Nanobody design against a Runella nucleotidyltransferase domain

The target is a polymerase beta nucleotidyltransferase domain-containing protein from Runella, and the sequence used may be a single domain of it. The site spans helices, strands and adjoining loops, and mixes charged with hydrophobic side chains.

Target sequence: MQSLTTIIQYLENSLFFQTYNLEKIGIFGSVAREEDANDLDLLIDGDPSDFKKWIQFKEKIEADLAIKVDIMFEKYADPIILYRAKKDLIYATRH

Starting nanobody sequence: QVQLQESGGGLVQPGGSLRLSCAASGSTPSRAAWGWYRQAPGKQREPVAISFSKYSIAYAEPVKGRFTISRDNAQNKVYLQMNSLKPEDTAVYYCWLRGSGSNGESWGQGTQVTVSS

This is the structural model for those sequences.
């Protein structure tokens, strides 16, 4: 499993922010708590209706980091699940 | 290898409703993108409703507020509830699943939905 620090460095050193028009990518769940994790949970401020864009985003990260990725879109998330995710939230940010 | 089988299509009047089912054989991880595409005659296959993950569902703009995707984990099925159907919804509806890694894409055979007076 990749560490939280490695995942943040990967995201911040990639072209994801420019390519997908993102200012930040949230990490939550077991990775953000630095626990053993089977997946990488990401919070995105984007519009999920662009299916192909977000499938490409997800698959690139999965290939590069060898981990399964789950995406939550902030705008359309269940408020209770979003509230819980925000308690752990760590951001990779656009520089 | 996942195999997908759709059911529930048919003929319905405008304003009506249909519920499509898709049964999967084999393992369908909760993280797989799983959902529905459609193809009308002479048109390209287009996405309709996709569950990206356990957290998020995306709908194509023409179906927002009318269609609802849902999942039955115990039965290994995904459903598409289609309400307020319009003639422009007439198409073959395909179940679609994208696994991680080497699993690739899986497509069902399609089920016809026809919305006509």
């Amino acid at each position: 499993m990749q560490s939280l620090t490695t995942i943040i460095q990967y995201l911040e050193n990639s072209l994801f922010f420019q390519t997908y028009n993102l200012e930040k990518i949230g990490i939550f769940g077991s990775v953000a708590r630095e626990e053993d994790a089977n997946d990488l949970d990401l919070l995105i401020d984007g519009d999920p209706s662009d299916f192909k864009k977000w499938i490409q985003f997800k698959e690139k990260i999965e290939a590069d980091l060898a981990i399964k990725v789950d995406i939550m879109f902030e705008k359309y998330a269940d408020p209770i699940i979003l509230y819980r995710a925000k308690k752990d939230l760590i951001y990779a940010t656009r520089h | 290898q996942v195999q997908l089988q759709e059911s529930g299509g048919g003929l319905v009047q405008p304003g009506g409703s249909l519920r499509l089912s898709c049964a999967a054989s084999g393992s369908t991880p909760s993280r797989a993108a799983w959902g529905w595409y459609r193809q009308a005659p002479g048109k390209q296959r287009e996405p309709v409703a996709i569950s990206f993950s356990k957290y998020s569902i995306a709908y194509a703009e023409p179906v927002k507020g009318r269609f609802t995707i849902s999942r039955d984990n115990a039965q290994n099925k995904v459903y598409l509830q289609m309400n307020s159907l319009k003639p422009e919804d007439t198409a073959v509806y395909y179940c679609w699943l994208r696994g991680s890694g080497s699993n690739g894409e899986s497509w069902g055979q399609g089920t016809q939905v026809t919305v006509s007076s």

All structures and binding effects here are model predictions, and none is an experimental finding. Residues are numbered sequentially along each chain, without an antibody numbering scheme. Substitutions are always in the binder, and each variant is compared with the working design, the best one up to that point. Initially that is the starting nanobody, which the model cannot place on the target with confidence.

Changing S to Y at position 53, Y to V at 55 and S to M at 56, all in CDR2, is predicted to be unfavorable for binding. The loop loses small polar side chains and its aromatic ring shifts position. Neither design has a reliable placement, so there are no contacts to explain the difference.

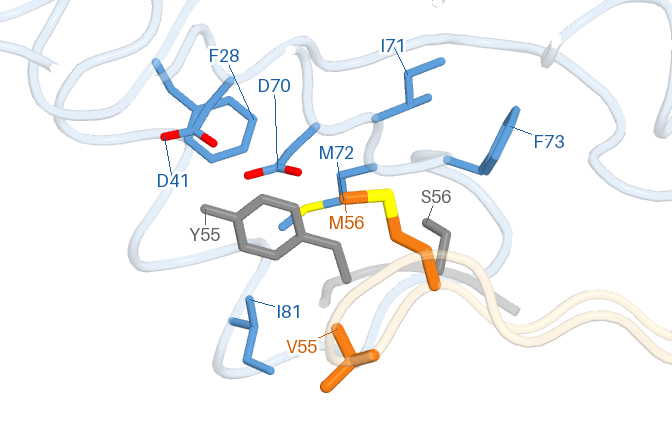
Y to V at 55 and S to M at 56 beside target F28, D41 and D70 to F73, with old side chains in gray, new ones in orange and target residues in blue. Dashes in these pictures mark polar contacts in a single prediction; the text follows the consensus of the predictions, so the two can differ.

With P to I at position 29 and R to W at 31 in CDR1, plus W to I at 96 in CDR3, the complex is predicted to form less readily. CDR1 becomes more hydrophobic and loses a positive charge, while CDR3 loses a large ring. The binding mode stays uncertain, leaving the cause open.

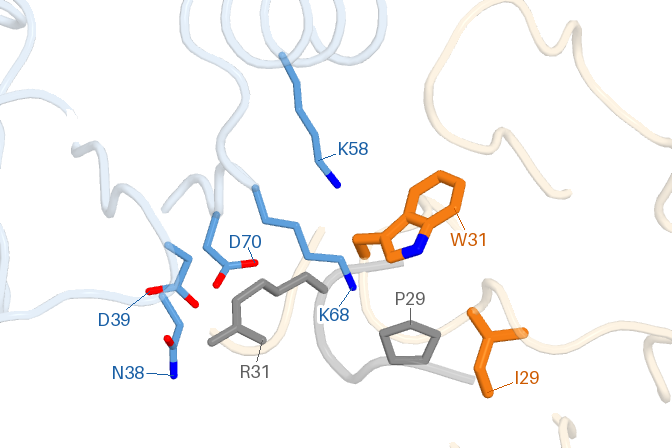
R to W at 31 and P to I at 29, with target N38, D39, K58, K68 and D70.

For Y to N at position 55, predicted affinity declines relative to the working design. This substitution is made alone, which suggests that an aromatic ring suits the position better than a small amide, although neither design yields trustworthy contacts.

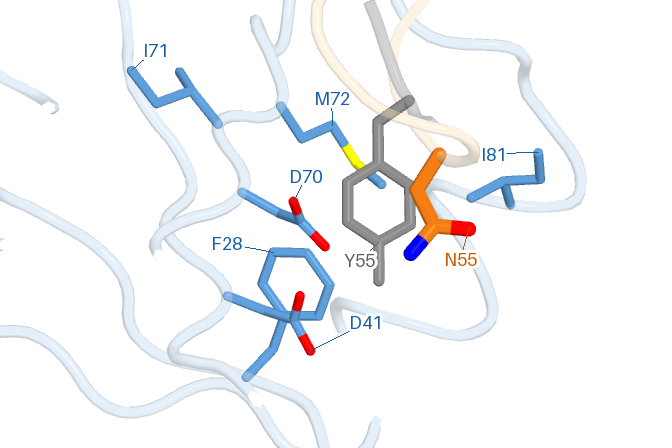
Y to N at 55, with target F28, D41, D70, I71, M72 and I81.

The combination of S to L at position 56, I to L at 57 and R to E at 98 is computed to be unfavorable for binding. It adds hydrophobic bulk to CDR2 and reverses a charge in CDR3. The nanobody still has no settled position, and the effects cannot be separated.

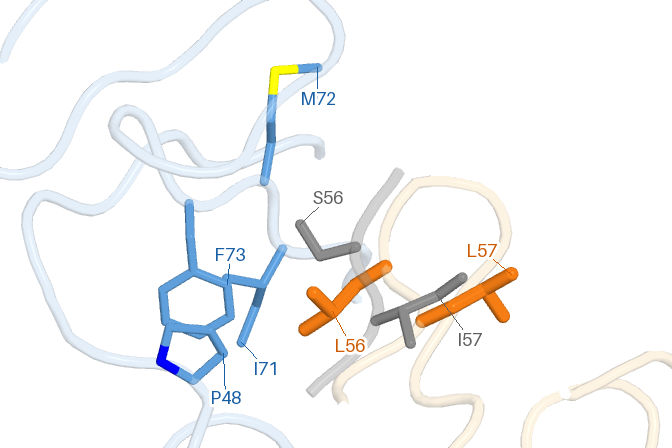
S to L at 56 and I to L at 57, with target P48, I71, M72 and F73.

Upon substituting F to L at position 52, S to L at 53 and Y to F at 55, the modelled complex forms less readily. CDR2 gives up a ring and hydroxyl groups, again without a dependable placement to interpret. The starting sequence remains the working design.

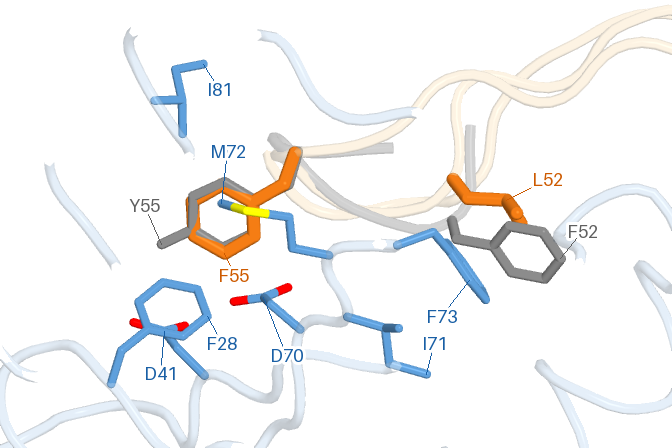
Y to F at 55 and F to L at 52, with target F28, D41, D70 to F73 and I81.

With R to H at position 31, K to R at 54 and A to G at 58, affinity improves in silico, and this variant becomes the working design. The nanobody now docks confidently. Binder R54 forms salt bridges with target D39, D41 and D70, an acidic cluster well suited to arginine's broad, positively charged tip. Binder H31 hydrogen bonds to target D39 and D70, lies against K68 and makes a backbone hydrogen bond with K58. Binder G58 only grazes target P48, S49 and F51. The gain belongs to the set, since no substitution is isolated.

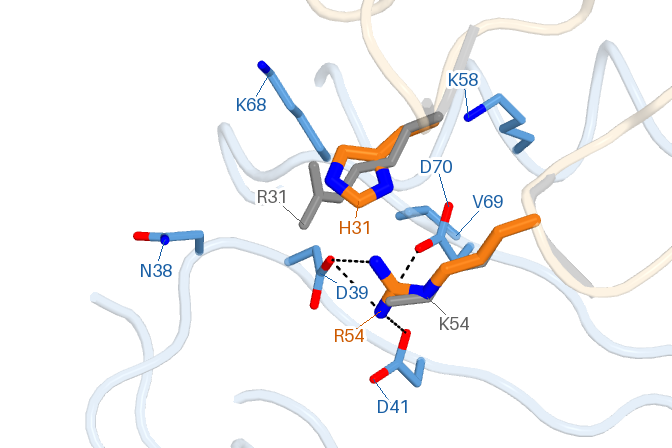
R to H at 31 and K to R at 54, with target residues including D39, D41, K58, K68 and D70.

S to N at position 53 is predicted to be neutral for binding and is not kept. Both side chains rest against target D70 and hydrogen bond to the backbone of target I71, so either small polar residue seems able to do the job. An unfavorable closeness between binder E61 and target D47, both negative, disappears without evident benefit.

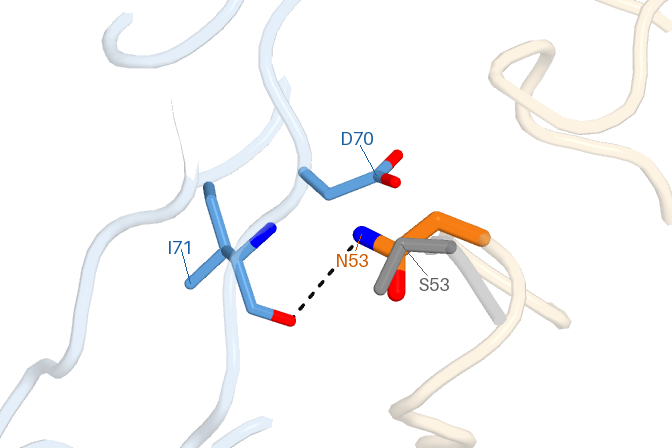
S to N at 53, with target D70 and I71.

After S to H at position 30, I to F at 50 and R to N at 54, the complex is expected to form less readily. The model no longer settles on a placement. In the working design, binder S30 has no persistent contact, I50 leans on target F51, and R54 pairs with the acidic cluster. Asparagine cannot make those salt bridges, which is a plausible cause, though the larger residues at 30 and 50 may contribute.

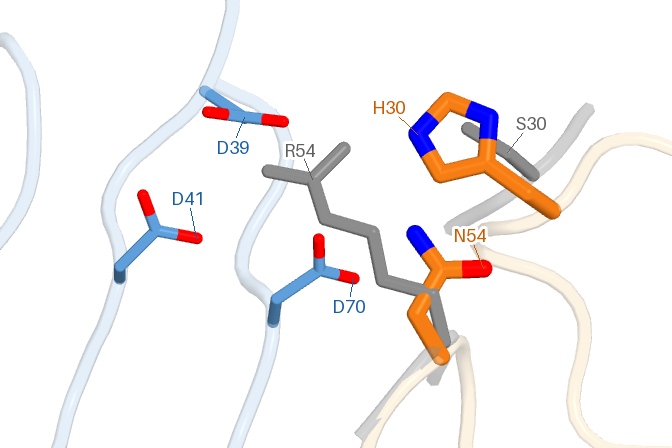
R to N at 54 and S to H at 30, with target D39, D41 and D70.

For F to I at position 52, S to R at 56 and G to P at 58, computed affinity falls below that of the working design. Binder F52 sits against target P48, F51, W54, I55 and F73, and the smaller isoleucine keeps all but I55. Binder S56 lies against target F73 and hydrogen bonds to the backbone of I71 and F73, whereas arginine finds no lasting contact, and neither does proline at 58. Binder Y55 also loses its packing against target D41, and binder R98 its packing against target E59. New contacts from binder H31 to target V69 and binder A33 to target I55 apparently do not compensate.

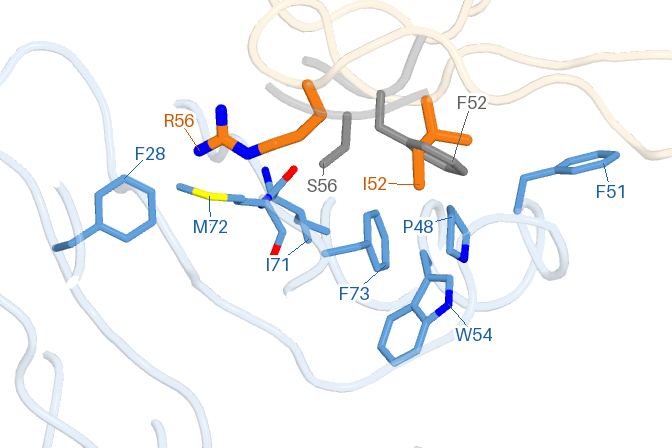
F to I at 52 and S to R at 56, with target P48, F51, W54 and I71 to F73.

W to L at position 96 is unfavorable for binding in the model. The tryptophan covers target I55, on a helix, while leucine makes no consistent contact. Binder A33 and R98 come into contact with I55 instead, but the result suggests that they cannot replace a broad ring on this hydrophobic side chain.

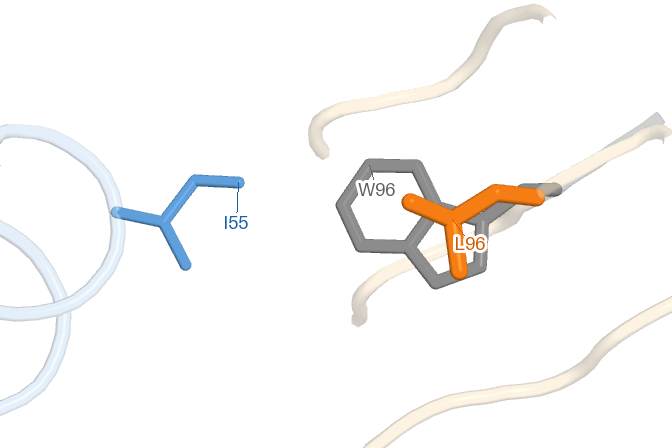
W to L at 96, with target I55.

With G to E at position 58, the complex is predicted to form far less readily. The glycine just brushes target P48, S49 and F51, and with glutamate the docking becomes uncertain. A likely reading is that this close approach has little room for a side chain, especially a charged one beside nonpolar residues.

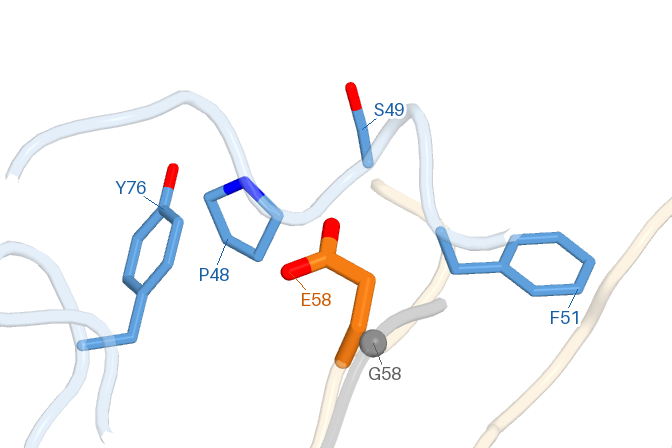
G to E at 58, with target P48, S49, F51 and Y76.

For S to D at position 100, affinity in silico is on par with the working design, which stays unchanged. The serine makes only glancing contact with target E62 and K68, and aspartate adds a salt bridge to K68. The cost of stripping water from the charges, or the nearby negative E62, may cancel the gain.

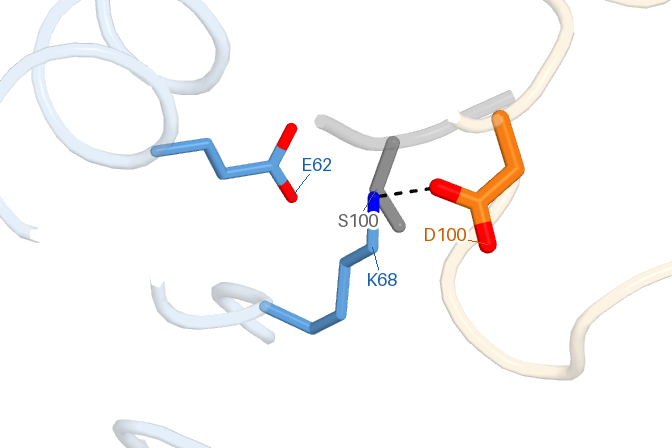
S to D at 100, with target E62 and K68.

Together, P to F at position 29, S to R at 56 and R to P at 98 are predicted to be strongly unfavorable for binding. No reliable placement survives. Binder P29 has only been skimming target K68, but the other substitutions remove the serine that bonds to the target's strand backbone and the arginine that forms a salt bridge with target E59. Proline may also distort CDR3. Both variants with R56 fare worse, though each carries other changes.

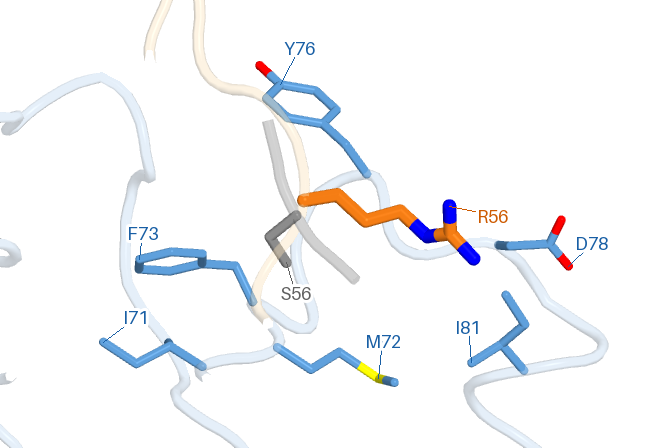
S to R at 56, with the variant laid onto the earlier design's pose beside target I71, M72, F73, Y76, D78 and I81.

Upon changing I to A at position 57, the modelled complex forms far more readily, and this becomes the working design. The contacts do not explain the gain. Both residues scarcely reach target P48, and binder S56 even loses its hydrogen bond to the backbone of target I71. Binder E61 moves away from target D47, but that also happens in variants that do not improve. A smaller side chain may simply let CDR2 settle better.

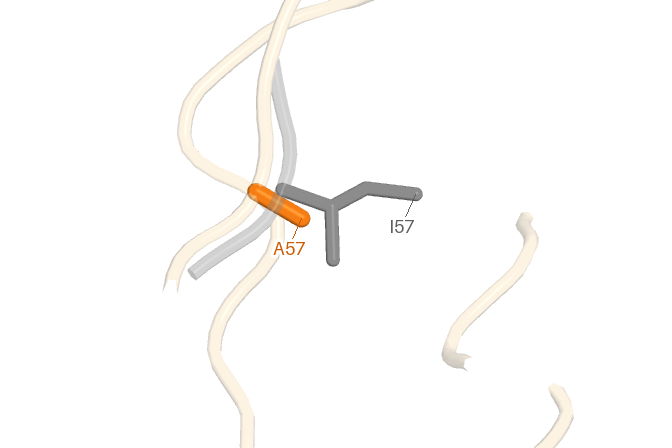
I to A at 57, with no target residue near enough to be drawn.

For P to D at position 29, predicted affinity improves over the working design, and the substitution is carried forward. Proline has no stable contact at this stage, while aspartate lies against target K68 and forms a salt bridge with it. Charge pairing may account for the gain, but a bridge to the same lysine from binder position 100 is neutral, so geometry or the removal of a rigid proline may matter too.

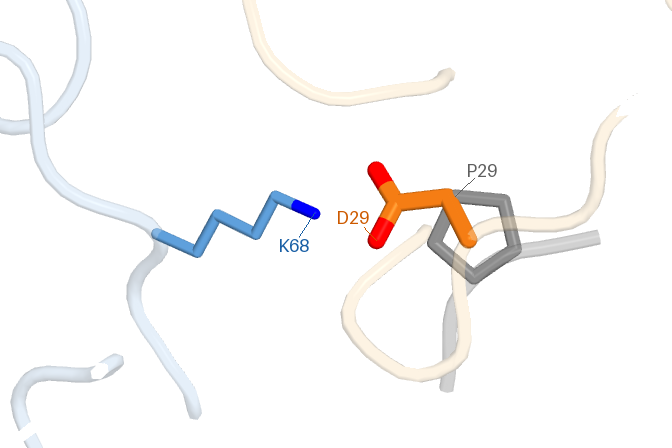
P to D at 29, with target K68.

H to T at position 31 is computed to be unfavorable for binding. Threonine keeps the packing against target D39, K68 and D70 and the backbone hydrogen bond with K58, and it also reaches V69. The contacts therefore give no clear reason for the decline. Histidine's flat, polar ring may fit better against the aspartates.

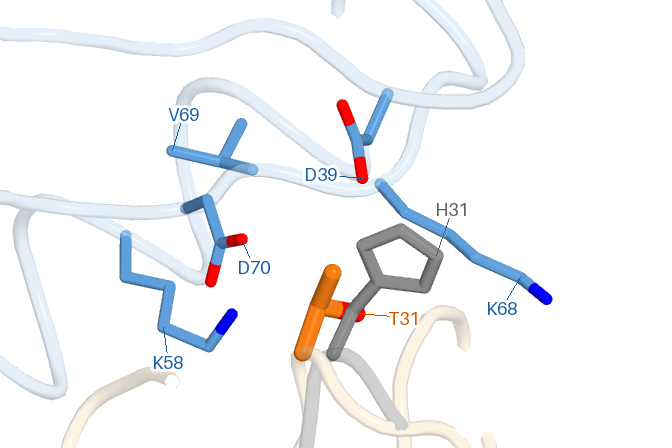
H to T at 31, with target D39, K58, K68, V69 and D70.

With A to T at position 33, Y to F at 55 and G to L at 101, the complex is predicted to form more readily, and all are kept. Binder G101 hardly meets target E62, whereas leucine packs against E62, A66, I67 and K68 and makes a backbone hydrogen bond with E62. Binder F55 loses the tyrosine's hydrogen bond to target D41 but keeps its packing against F28, D41, D70, I71, M72 and I81. Position 33 remains at the fringe of target K58. The leucine is the most visible addition, although no variant tests it alone.

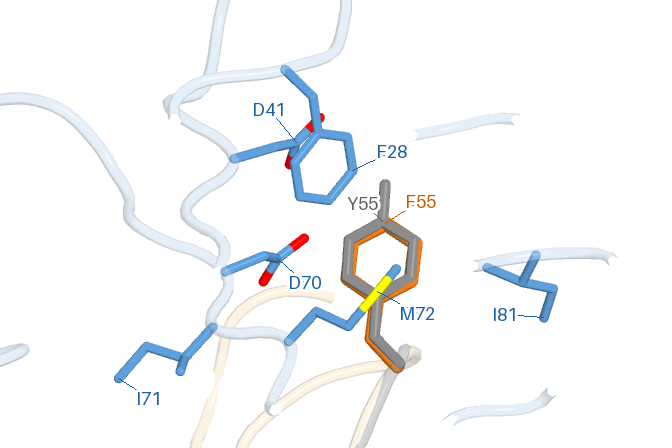
Y to F at 55, with target F28, D41, D70, I71, M72 and I81.

This variant is the best overall, with a confidently modelled interface and far better predicted binding than the start. It carries D29, H31, T33, R54, F55, A57, G58 and L101.

Final nanobody sequence: QVQLQESGGGLVQPGGSLRLSCAASGSTDSHATWGWYRQAPGKQREPVAISFSRFSAGYAEPVKGRFTISRDNAQNKVYLQMNSLKPEDTAVYYCWLRGSLSNGESWGQGTQVTVSS

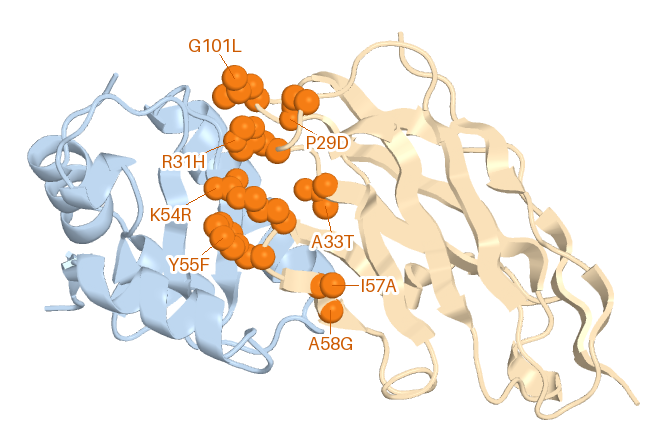
The whole final complex, with the target in pale blue, the binder in pale orange and side chains that differ from the start as orange spheres.

The predictions favor a binder whose CDR2 carries most of the interface. That means arginine at 54 against target D39, D41 and D70, an aromatic ring at 52 against target P48, F51, W54 and F73, and another at 55 against target F28, I71, M72 and I81. Small polar residues at 53 and 56 hydrogen bond to the target's strand backbone, while 57 and 58 do best as alanine and glycine. Framework P47 and the nearby I50 of the binder add packing against target F51.

In CDR1, the predictions favor histidine at 31 beside the target's aspartates, and aspartate over proline at 29, although its salt bridge is not among the final contacts. In CDR3, they favor tryptophan at 96 over target I55, and are consistent with arginine at 98 against target E59 and leucine at 101 beside target A66 and I67. The clearest things to avoid are glutamate at 58, isoleucine at 57 and smaller replacements for H31 or W96. Asparagine at 55, loss of the charge at 54 and arginine at 56 also look unfavorable, on less direct evidence.